Target sequence, a bacterial ABM domain-containing protein: MIVRLWHGKTSTENAEAYMNYIMQTGVKDYRATPGNLNAQVWQKQEGDITHIWTVSWWVNIESIRAFAGKDYEKAKYYKEDKKYLLELEPTVQHYECFGEIR

Starting design, an antibody Fv: VH: EVQLVESGGGLVKPGGSLRLSCAASGFTFSKYWMHWVRQTPEKRLEWVATILPINNQKYFPDSVKGRFTISRDNAKNSLYLQMNSLRAEDTAVYYCARGFWYGTSPIAFTMDVWGQGTTVTVSS VL: DIVMTQTPLSLSVTPGQPASISCKSSQRVVNTGGGSLLNWYLQKPGQSPQLLIYYASDRFSGVPDRFSGSGSGTDFTLKISRVEAEDVGVYYCMQVRKWPFTFGGGTKVEIK

Predicted complex (target, then binder):
């Protein structure tokens, strides 16, 4: 089982709006995608900056390649993301996950 | 040689139940995604269920969710479809299909081997 | 659900002539890397469906090169460069981008 972890930063002022956007777009898309087992959004406020992670669980790397393509480690950003994000991290992190989620 | 053989089809009244079986041979059954797909009398294909080899994950379209259950027995190389509360629109030929290799297969979400099908008729 | 629409519903072809089948999806069936999660199947008379094309354009093992798939986004085409008698049957497109998996309504190919 593989965890795919994307990280971004918004201003704390924009965090709620961006969270709603991600939940209605990215997370909804993850959960509808074959090979995805679950998806969540995590956040942490640090003063005027709020960190946001999308966390998704996948059957295997091949499922992630089917979702994200050959260059699955590259982060991809849309126009709406660029309105909120303070920086555009170039990569998405992947981890082997043990201790299965029920 | 890779083979899938369905059985258990028949005539059943609306509201009844039926259990389909699929016997697999010639491949490592326990590592594959397995599917049920049905073909209506009008020759339309409809995906019915998928079971993954990991975490016993199961997926269904809304048309059968809550009425149908998919299961597998890796020791017997067998796939099952339990169909409850059957309706006239469930009348079809039911195929089992071999799907995605859990391991390192590059061919995502294809159904590369199909059985011959078993006929289910739901009629008064 | 993503609705898959195939045209034409049926097609009569003189042997050796080309055939072209259209499949359109109600939503994009593209992954984030730009690849299209669209498959093509052929069901010959009296047989179960068989896989022809995956990822919109990749031929499955053993499929003759007279079959080609193309398209992206919502519009897809299967072409048979020179139809042979063994190509008779019903062709189905299928999207595998999102649950539930959905098929097109089928295109019947006949020899005239």
């Amino acid at each position: 089982m593989i965890v795919r972890l994307w990280h971004g930063k918004t201003s704390t002022e924009n965090a709620e709006a961006y969270m709603n956007y991600i939940m209605q777009t990215g997370v909804k898309d993850y959960r509808a995608t074959p090979g995805n087992l679950n998806a969540q959004v995590w956040q942490k406020q640090e003063g005027d900056i709020t960190h946001i992670w999308t966390v998704s669980w996948w059957v295997n790397i091949e499922s992630i390649r089917a979702f994200a393509g050959k260059d699955y480690e590259k982060a991809k950003y849309y126009k709406e993301d660029k309105k909120y994000l303070l920086e555009l991290e170039p990569t998405v992190q992947h981890y082997e996950c043990f201790g299965e989620i029920r | 040689e890779v083979q899938l053989v369905e059985s258990g089809g028949g005539l059943v009244k609306p509201g009844g139940s039926l259990r389909l079986s699929c016997a697999a041979s010639g491949f490592t059954f326990s590592k594959y995604w397995m599917h049920w797909v049905r073909q209506t009398p009008e020759k339309r294909l409809e995906w019915v269920a998928t079971i993954l080899p990991i975490n016993n994950q199961k997926y269904f379209p809304d048309s059968v969710k809550g009425r149908f259950t998919i299961s597998r027995d890796n020791a017997k190389n067998s796939l099952y479809l339990q169909m409850n509360s059957l309706r006239a629109e469930d009348t079809a030929v039911y195929y089992c299909a071999r799907g995605f290799w859990y391991g390192t297969s590059p061919i995502a979400f294809t159904m590369d081997v199909w059985g011959q099908g078993t006929t289910v008729t739901v009629s008064s | 659900d993503i609705v898959m629409t195939q045209t034409p519903l049926s097609l009569s072809v003189t042997p050796g002539q080309p055939a072209s089948i259209s499949c359109k999806s109600s939503q994009r069936v593209v992954n984030t890397g730009g690849g299209s999660l669209l498959n093509w199947y052929l069901q010959k008379p009296g047989q179960s469906p068989q896989l022809l094309i995956y990822y919109a354009s990749d031929r499955f093992s053993g499929v003759p090169d007279r079959f080609s798939g193309s398209g992206s986004g919502t519009d897809f085409t299967l072409k048979i460069s020179r139809v042979e008698a063994e190509d008779v049957g019903v062709y189905y497109c299928m999207q595998v981008r999102k649950w539930p998996f959905t098929f097109g309504g089928g295109t019947k190919v006949e020899i005239k």

Antibody residues carry the prefix H: for the heavy chain or L: for the light chain, and target residues have no prefix. Numbering is sequential along each chain.

The site includes the target's helical residues D29 and A32, the loop from T33 to N36, and strand residue L37. It also takes in V59 and N60, a helix bearing E62 and R65 to A68, and loop residues G69 and K76 to Y78. All structures and outcomes here come from computational prediction, and none has been measured.

What does L:Y55E do at a CDR-L2 tyrosine that only grazes A66?

Prediction: The modelled interaction gets weaker. The variant has no reliable pose, so its contacts cannot explain the loss. The ring may support neighbouring antibody loops, or a negative charge may be unwelcome at this edge of the site.

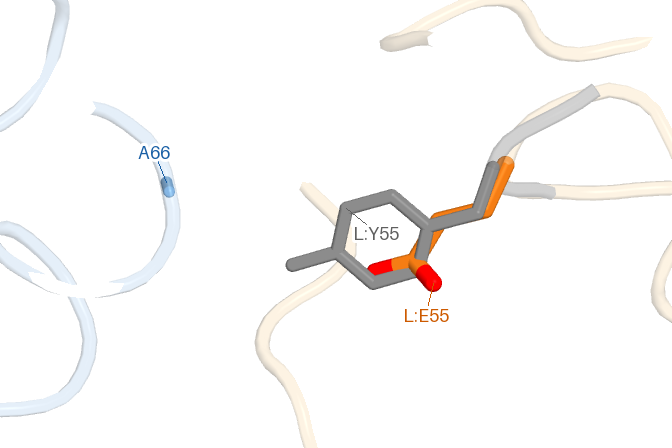
L:Y55E beside target A66, with the old side chain in gray, the new one in orange and the target in blue. Here and below, any dashes link polar atoms that lie close in one sampled model; the text goes by what most predictions agree on, which may be fewer bonds.

In CDR-L3, L:W99 rests on P34 and shares a backbone hydrogen bond with A32. What happens with L:W99Y?

Prediction: A much weaker modelled interaction results, and the antibody cannot be placed with confidence. Proline stacks well against aromatic faces, and tyrosine may be a poor substitute for the broad double ring of tryptophan.

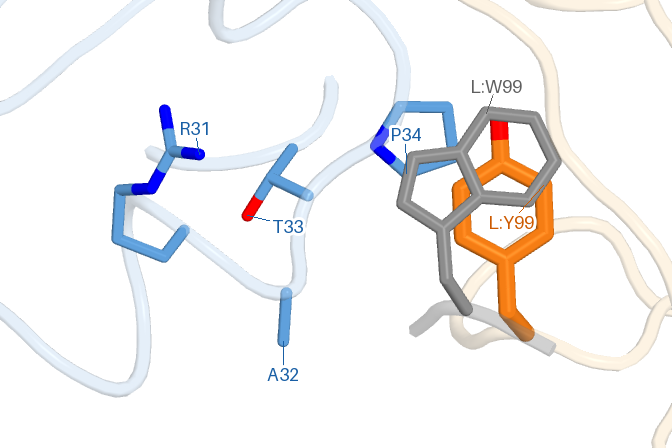
L:W99Y with target R31, A32, T33 and P34.

L:T32 in CDR-L1 lies against F67 and hydrogen-bonds to its backbone through both main chain and side chain. How does L:T32F fare?

Prediction: The modelled interaction gets stronger, and this variant becomes the best design so far. Phenylalanine keeps the main-chain bond and the packing with F67, and also reaches A68, K76 and Y78. This wider contact probably outweighs the loss of two hydrogen bonds, one from the threonine hydroxyl and one from L:N31 to the A66 backbone.

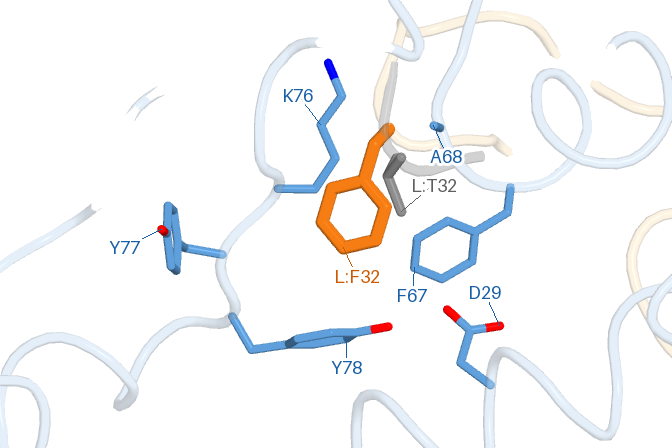
L:T32F among target F67, A68, K76 and Y78.

With L:T32F in place, what follows from L:W99F, at the tryptophan that contacts A32 and P34?

Prediction: This mutation weakens the modelled interaction. Phenylalanine preserves the A32 backbone bond and still meets P34, while elsewhere L:N31 gains contact with G69 and H:I54 loses target L37. Since both single-ring replacements fall short, the larger surface of tryptophan seems to matter.

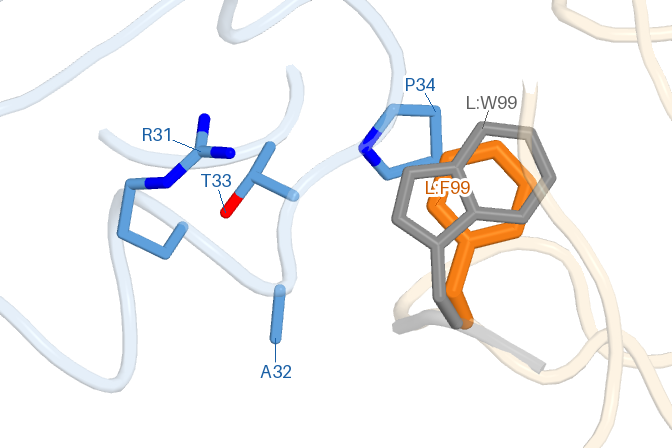
L:W99F next to the target stretch from R31 to P34.

L:R97 in CDR-L3 forms a salt bridge with D29 and a hydrogen bond with T33. What is the effect of L:R97A?

Prediction: The modelled interaction becomes far weaker, and no dependable pose emerges. Alanine has neither the charge nor the reach for those bonds, which suggests that they help anchor the light chain.

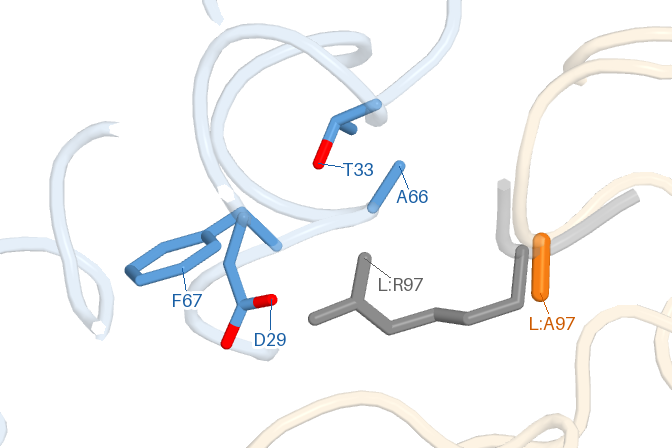
L:R97A with target D29, T33, A66 and F67.

How does L:F32G change things, given that the ring touches F67, A68, K76 and Y78?

Prediction: The modelled interaction is weaker than in the best design so far. Glycine retains the backbone bond to F67 but none of the ring's packing, and H:I54 loses contact with target L37. This supports the idea that the side chain contributes something beyond the backbone bond.

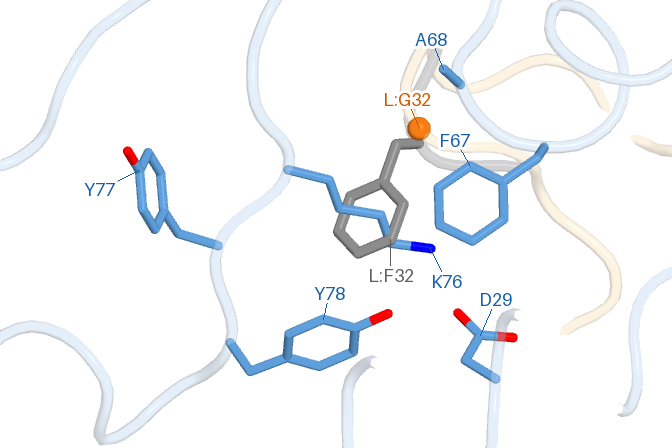
L:F32G near target F67, A68, K76 and Y78.

In CDR-L1, L:N31 now hydrogen-bonds to the R65 backbone and sits against A66 and F67. What comes of L:N31G?

Prediction: The result is a weaker modelled interaction. Glycine loses the hydrogen bond and only brushes F67. Other contacts shift too: L:G33 gains a backbone bond to F67, for example, while L:F32 leaves A68. Asparagine plausibly holds this loop in register with the target helix.

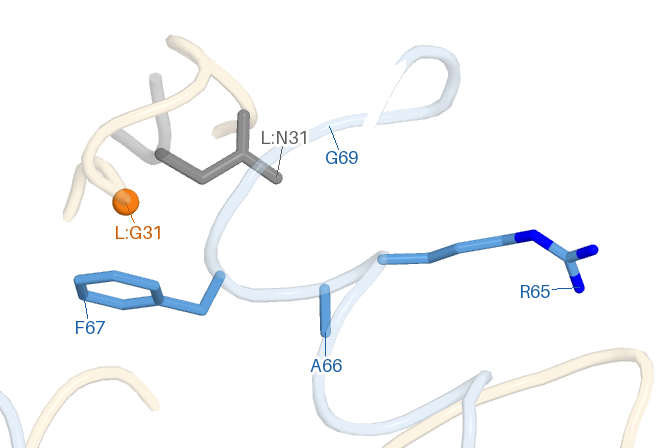
L:N31G alongside target R65, A66, F67 and G69.

H:Y102 in CDR-H3 leans on V59, and its backbone hydrogen-bonds to N60. What does H:Y102E do?

Prediction: The modelled interaction weakens sharply. Glutamate finds no lasting contact with the target, and in the same loop H:F100 loses E62 and H:F109 loses A66. A carboxylate is a poor partner for nonpolar V59 and may also be repelled by E62, unsettling the loop.

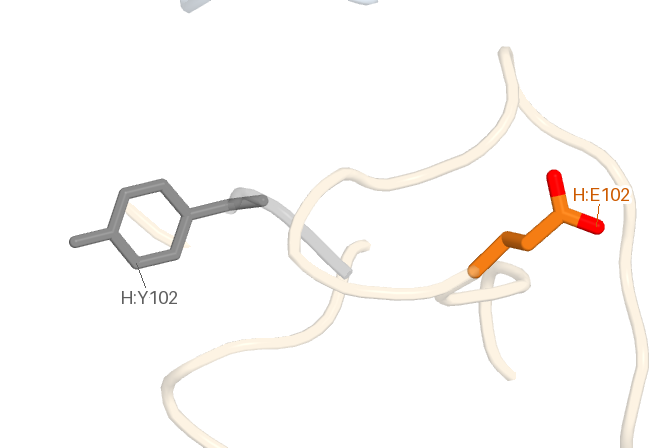
H:Y102E, with the earlier antibody superimposed on the variant's pose.

What about L:N31T, at the asparagine that bonds to the R65 backbone and touches A66 and F67?

Prediction: Threonine makes the modelled interaction much weaker. It contacts A66 and G69 but makes no bond to R65, and L:R97 loses its D29 salt bridge while gaining a bond to the A66 backbone. Glycine costs less here, so the branched side chain may disturb its surroundings in addition to removing a hydrogen bond.

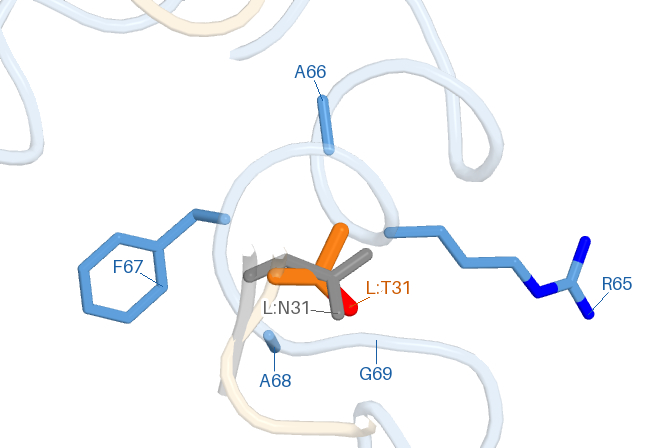
L:N31T beside the target stretch from R65 to G69.

L:F32 spans F67, A68, K76 and Y78. How does L:F32V compare?

Prediction: The modelled interaction is far weaker. Valine keeps the F67 backbone bond and all the packing except that with Y78, and L:N31 regains its bond to the A66 backbone. The contacts do not explain why valine fares worse than glycine. Branching close to the backbone, a feature it shares with the original threonine, may suit this loop poorly.

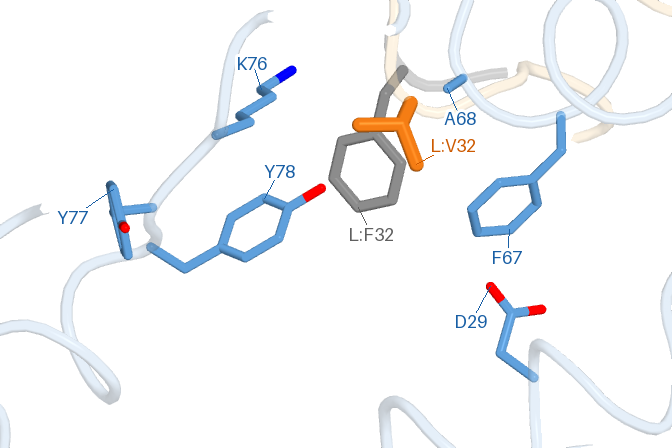
L:F32V with target F67, A68, K76 and Y78.

The CDR-L1 leucine L:L37 packs against A66. What happens with L:L37Y?

Prediction: A stronger modelled interaction makes this the best design so far, now L:T32F + L:L37Y. Tyrosine stays on A66, L:R97 adds a bond to the A66 backbone, L:N31 reaches G69 and H:I54 reaches V59. Meanwhile H:F100 loses E62, and H:Y102 loses V59 and N60. The larger ring with its polar tip may seat the light chain better on the helix, though so many shifts leave the cause uncertain.

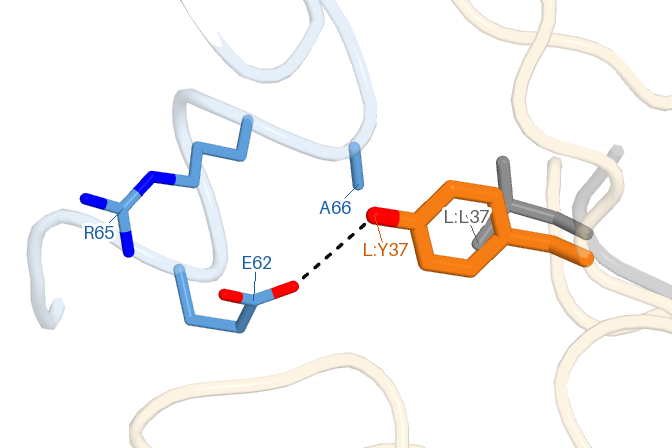
L:L37Y near target E62, R65 and A66.

In CDR-H2, H:L52 makes only glancing contact with target L37 and V59. What is the effect of H:L52I?

Prediction: The modelled interaction is essentially unchanged, and the mutation is not carried forward. Isoleucine skims the same two residues, so the exact shape of this nonpolar side chain appears to matter little.

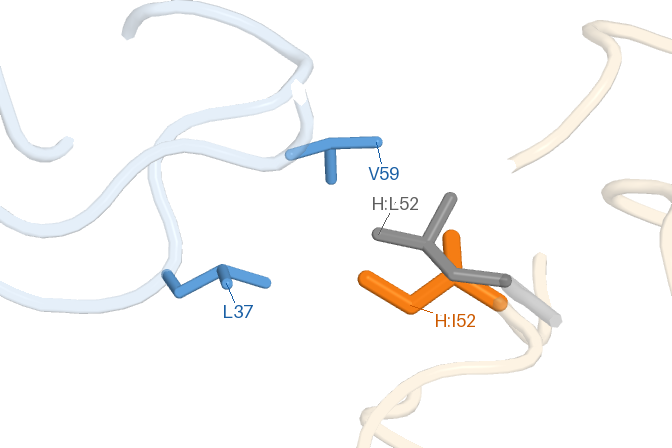
H:L52I with target L37 and V59.

H:Q57, also in CDR-H2, lies against target L37. How does H:Q57M fare?

Prediction: The strength of the modelled interaction stays about level, so glutamine is kept. Methionine also touches target L37, while H:I54 loses V59. Making this side chain more hydrophobic seems to bring no net benefit.

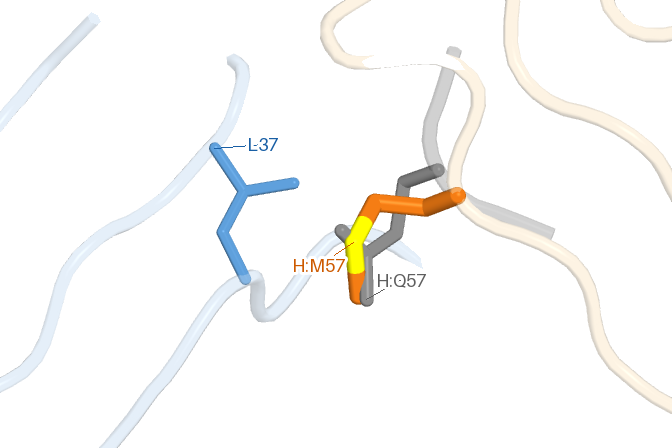
H:Q57M beside target L37.

L:R97 now pairs with D29 and hydrogen-bonds to both T33 and the A66 backbone. What follows from L:R97W?

Prediction: The modelled interaction gets much weaker. Tryptophan keeps a bond to the A66 backbone but loses D29 and T33, and L:N31 slips off G69. With both a small and a bulky neutral residue faring badly, the likely requirement is arginine's positive charge and long, hydrogen-bonding reach.

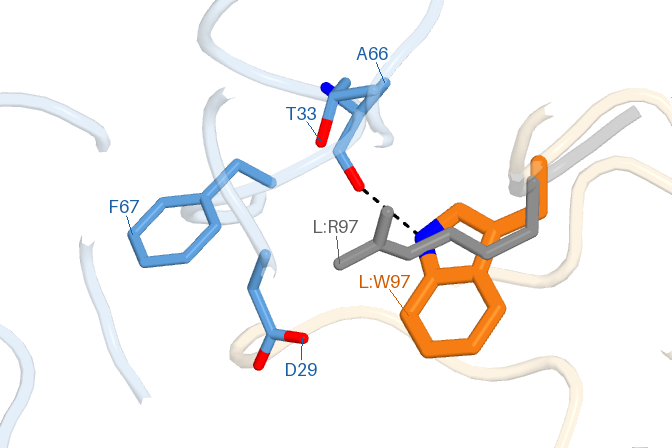
L:R97W among target D29, T33, A66 and F67.

L:G35 in CDR-L1 has no consistent contact with the target. What does L:G35D do?

Prediction: The modelled interaction grows stronger, and the mutation is kept. Aspartate touches G69 only lightly, H:Y102 returns to V59, and L:N31 loses G69. So faint a direct contact hardly accounts for the gain. Aspartate may restrict a flexible, glycine-rich loop or benefit from the positive charge of nearby K70, although no salt bridge is seen.

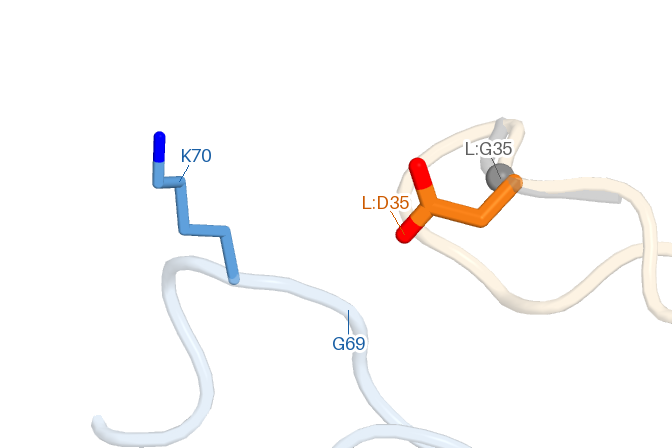
L:G35D near target G69 and K70.

The best design overall is L:T32F + L:G35D + L:L37Y. Its modelled interaction is far stronger than that of the starting design, and its interface is predicted with confidence.

Final sequence: VH: EVQLVESGGGLVKPGGSLRLSCAASGFTFSKYWMHWVRQTPEKRLEWVATILPINNQKYFPDSVKGRFTISRDNAKNSLYLQMNSLRAEDTAVYYCARGFWYGTSPIAFTMDVWGQGTTVTVSS VL: DIVMTQTPLSLSVTPGQPASISCKSSQRVVNFGGDSYLNWYLQKPGQSPQLLIYYASDRFSGVPDRFSGSGSGTDFTLKISRVEAEDVGVYYCMQVRKWPFTFGGGTKVEIK

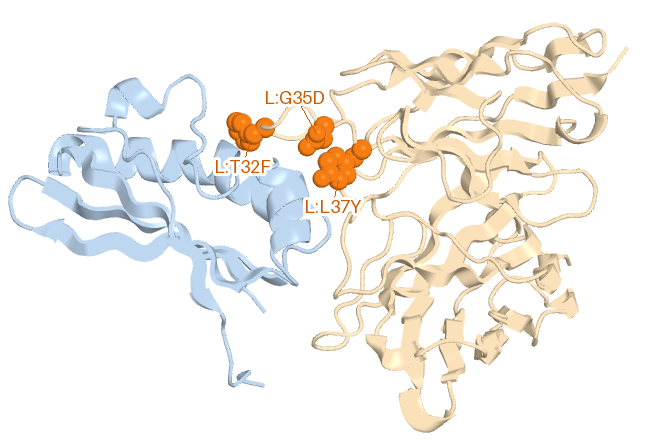
The whole final complex, with the target in pale blue, the antibody in pale orange and the mutated side chains as orange spheres.

Against this target, the predictions favor a CDR-L1 that fits closely around R65 to A68. That means an aromatic ring at L:32 that extends to K76 and Y78, asparagine at L:31 to bond with the R65 backbone, and tyrosine at L:37, which in the final complex both rests on A66 and hydrogen-bonds to its backbone. Aspartate is preferred to glycine at L:35.

In CDR-L3, they favor arginine at L:97 for D29 and T33, and tryptophan at L:99 over P34. In CDR-H3, tyrosine at H:102 suits V59. The final model also has L:K98 pairing with D29, and H:W33, H:F109 and L:F101 gathered around P34, though no variant tests these positions. H:52 tolerates isoleucine and H:57 tolerates methionine, neither with any gain.

The predictions argue against glutamate in place of the tyrosines at H:102 and L:55, smaller rings at L:99, neutral replacements at L:97, and glycine or small branched side chains at L:31 and L:32.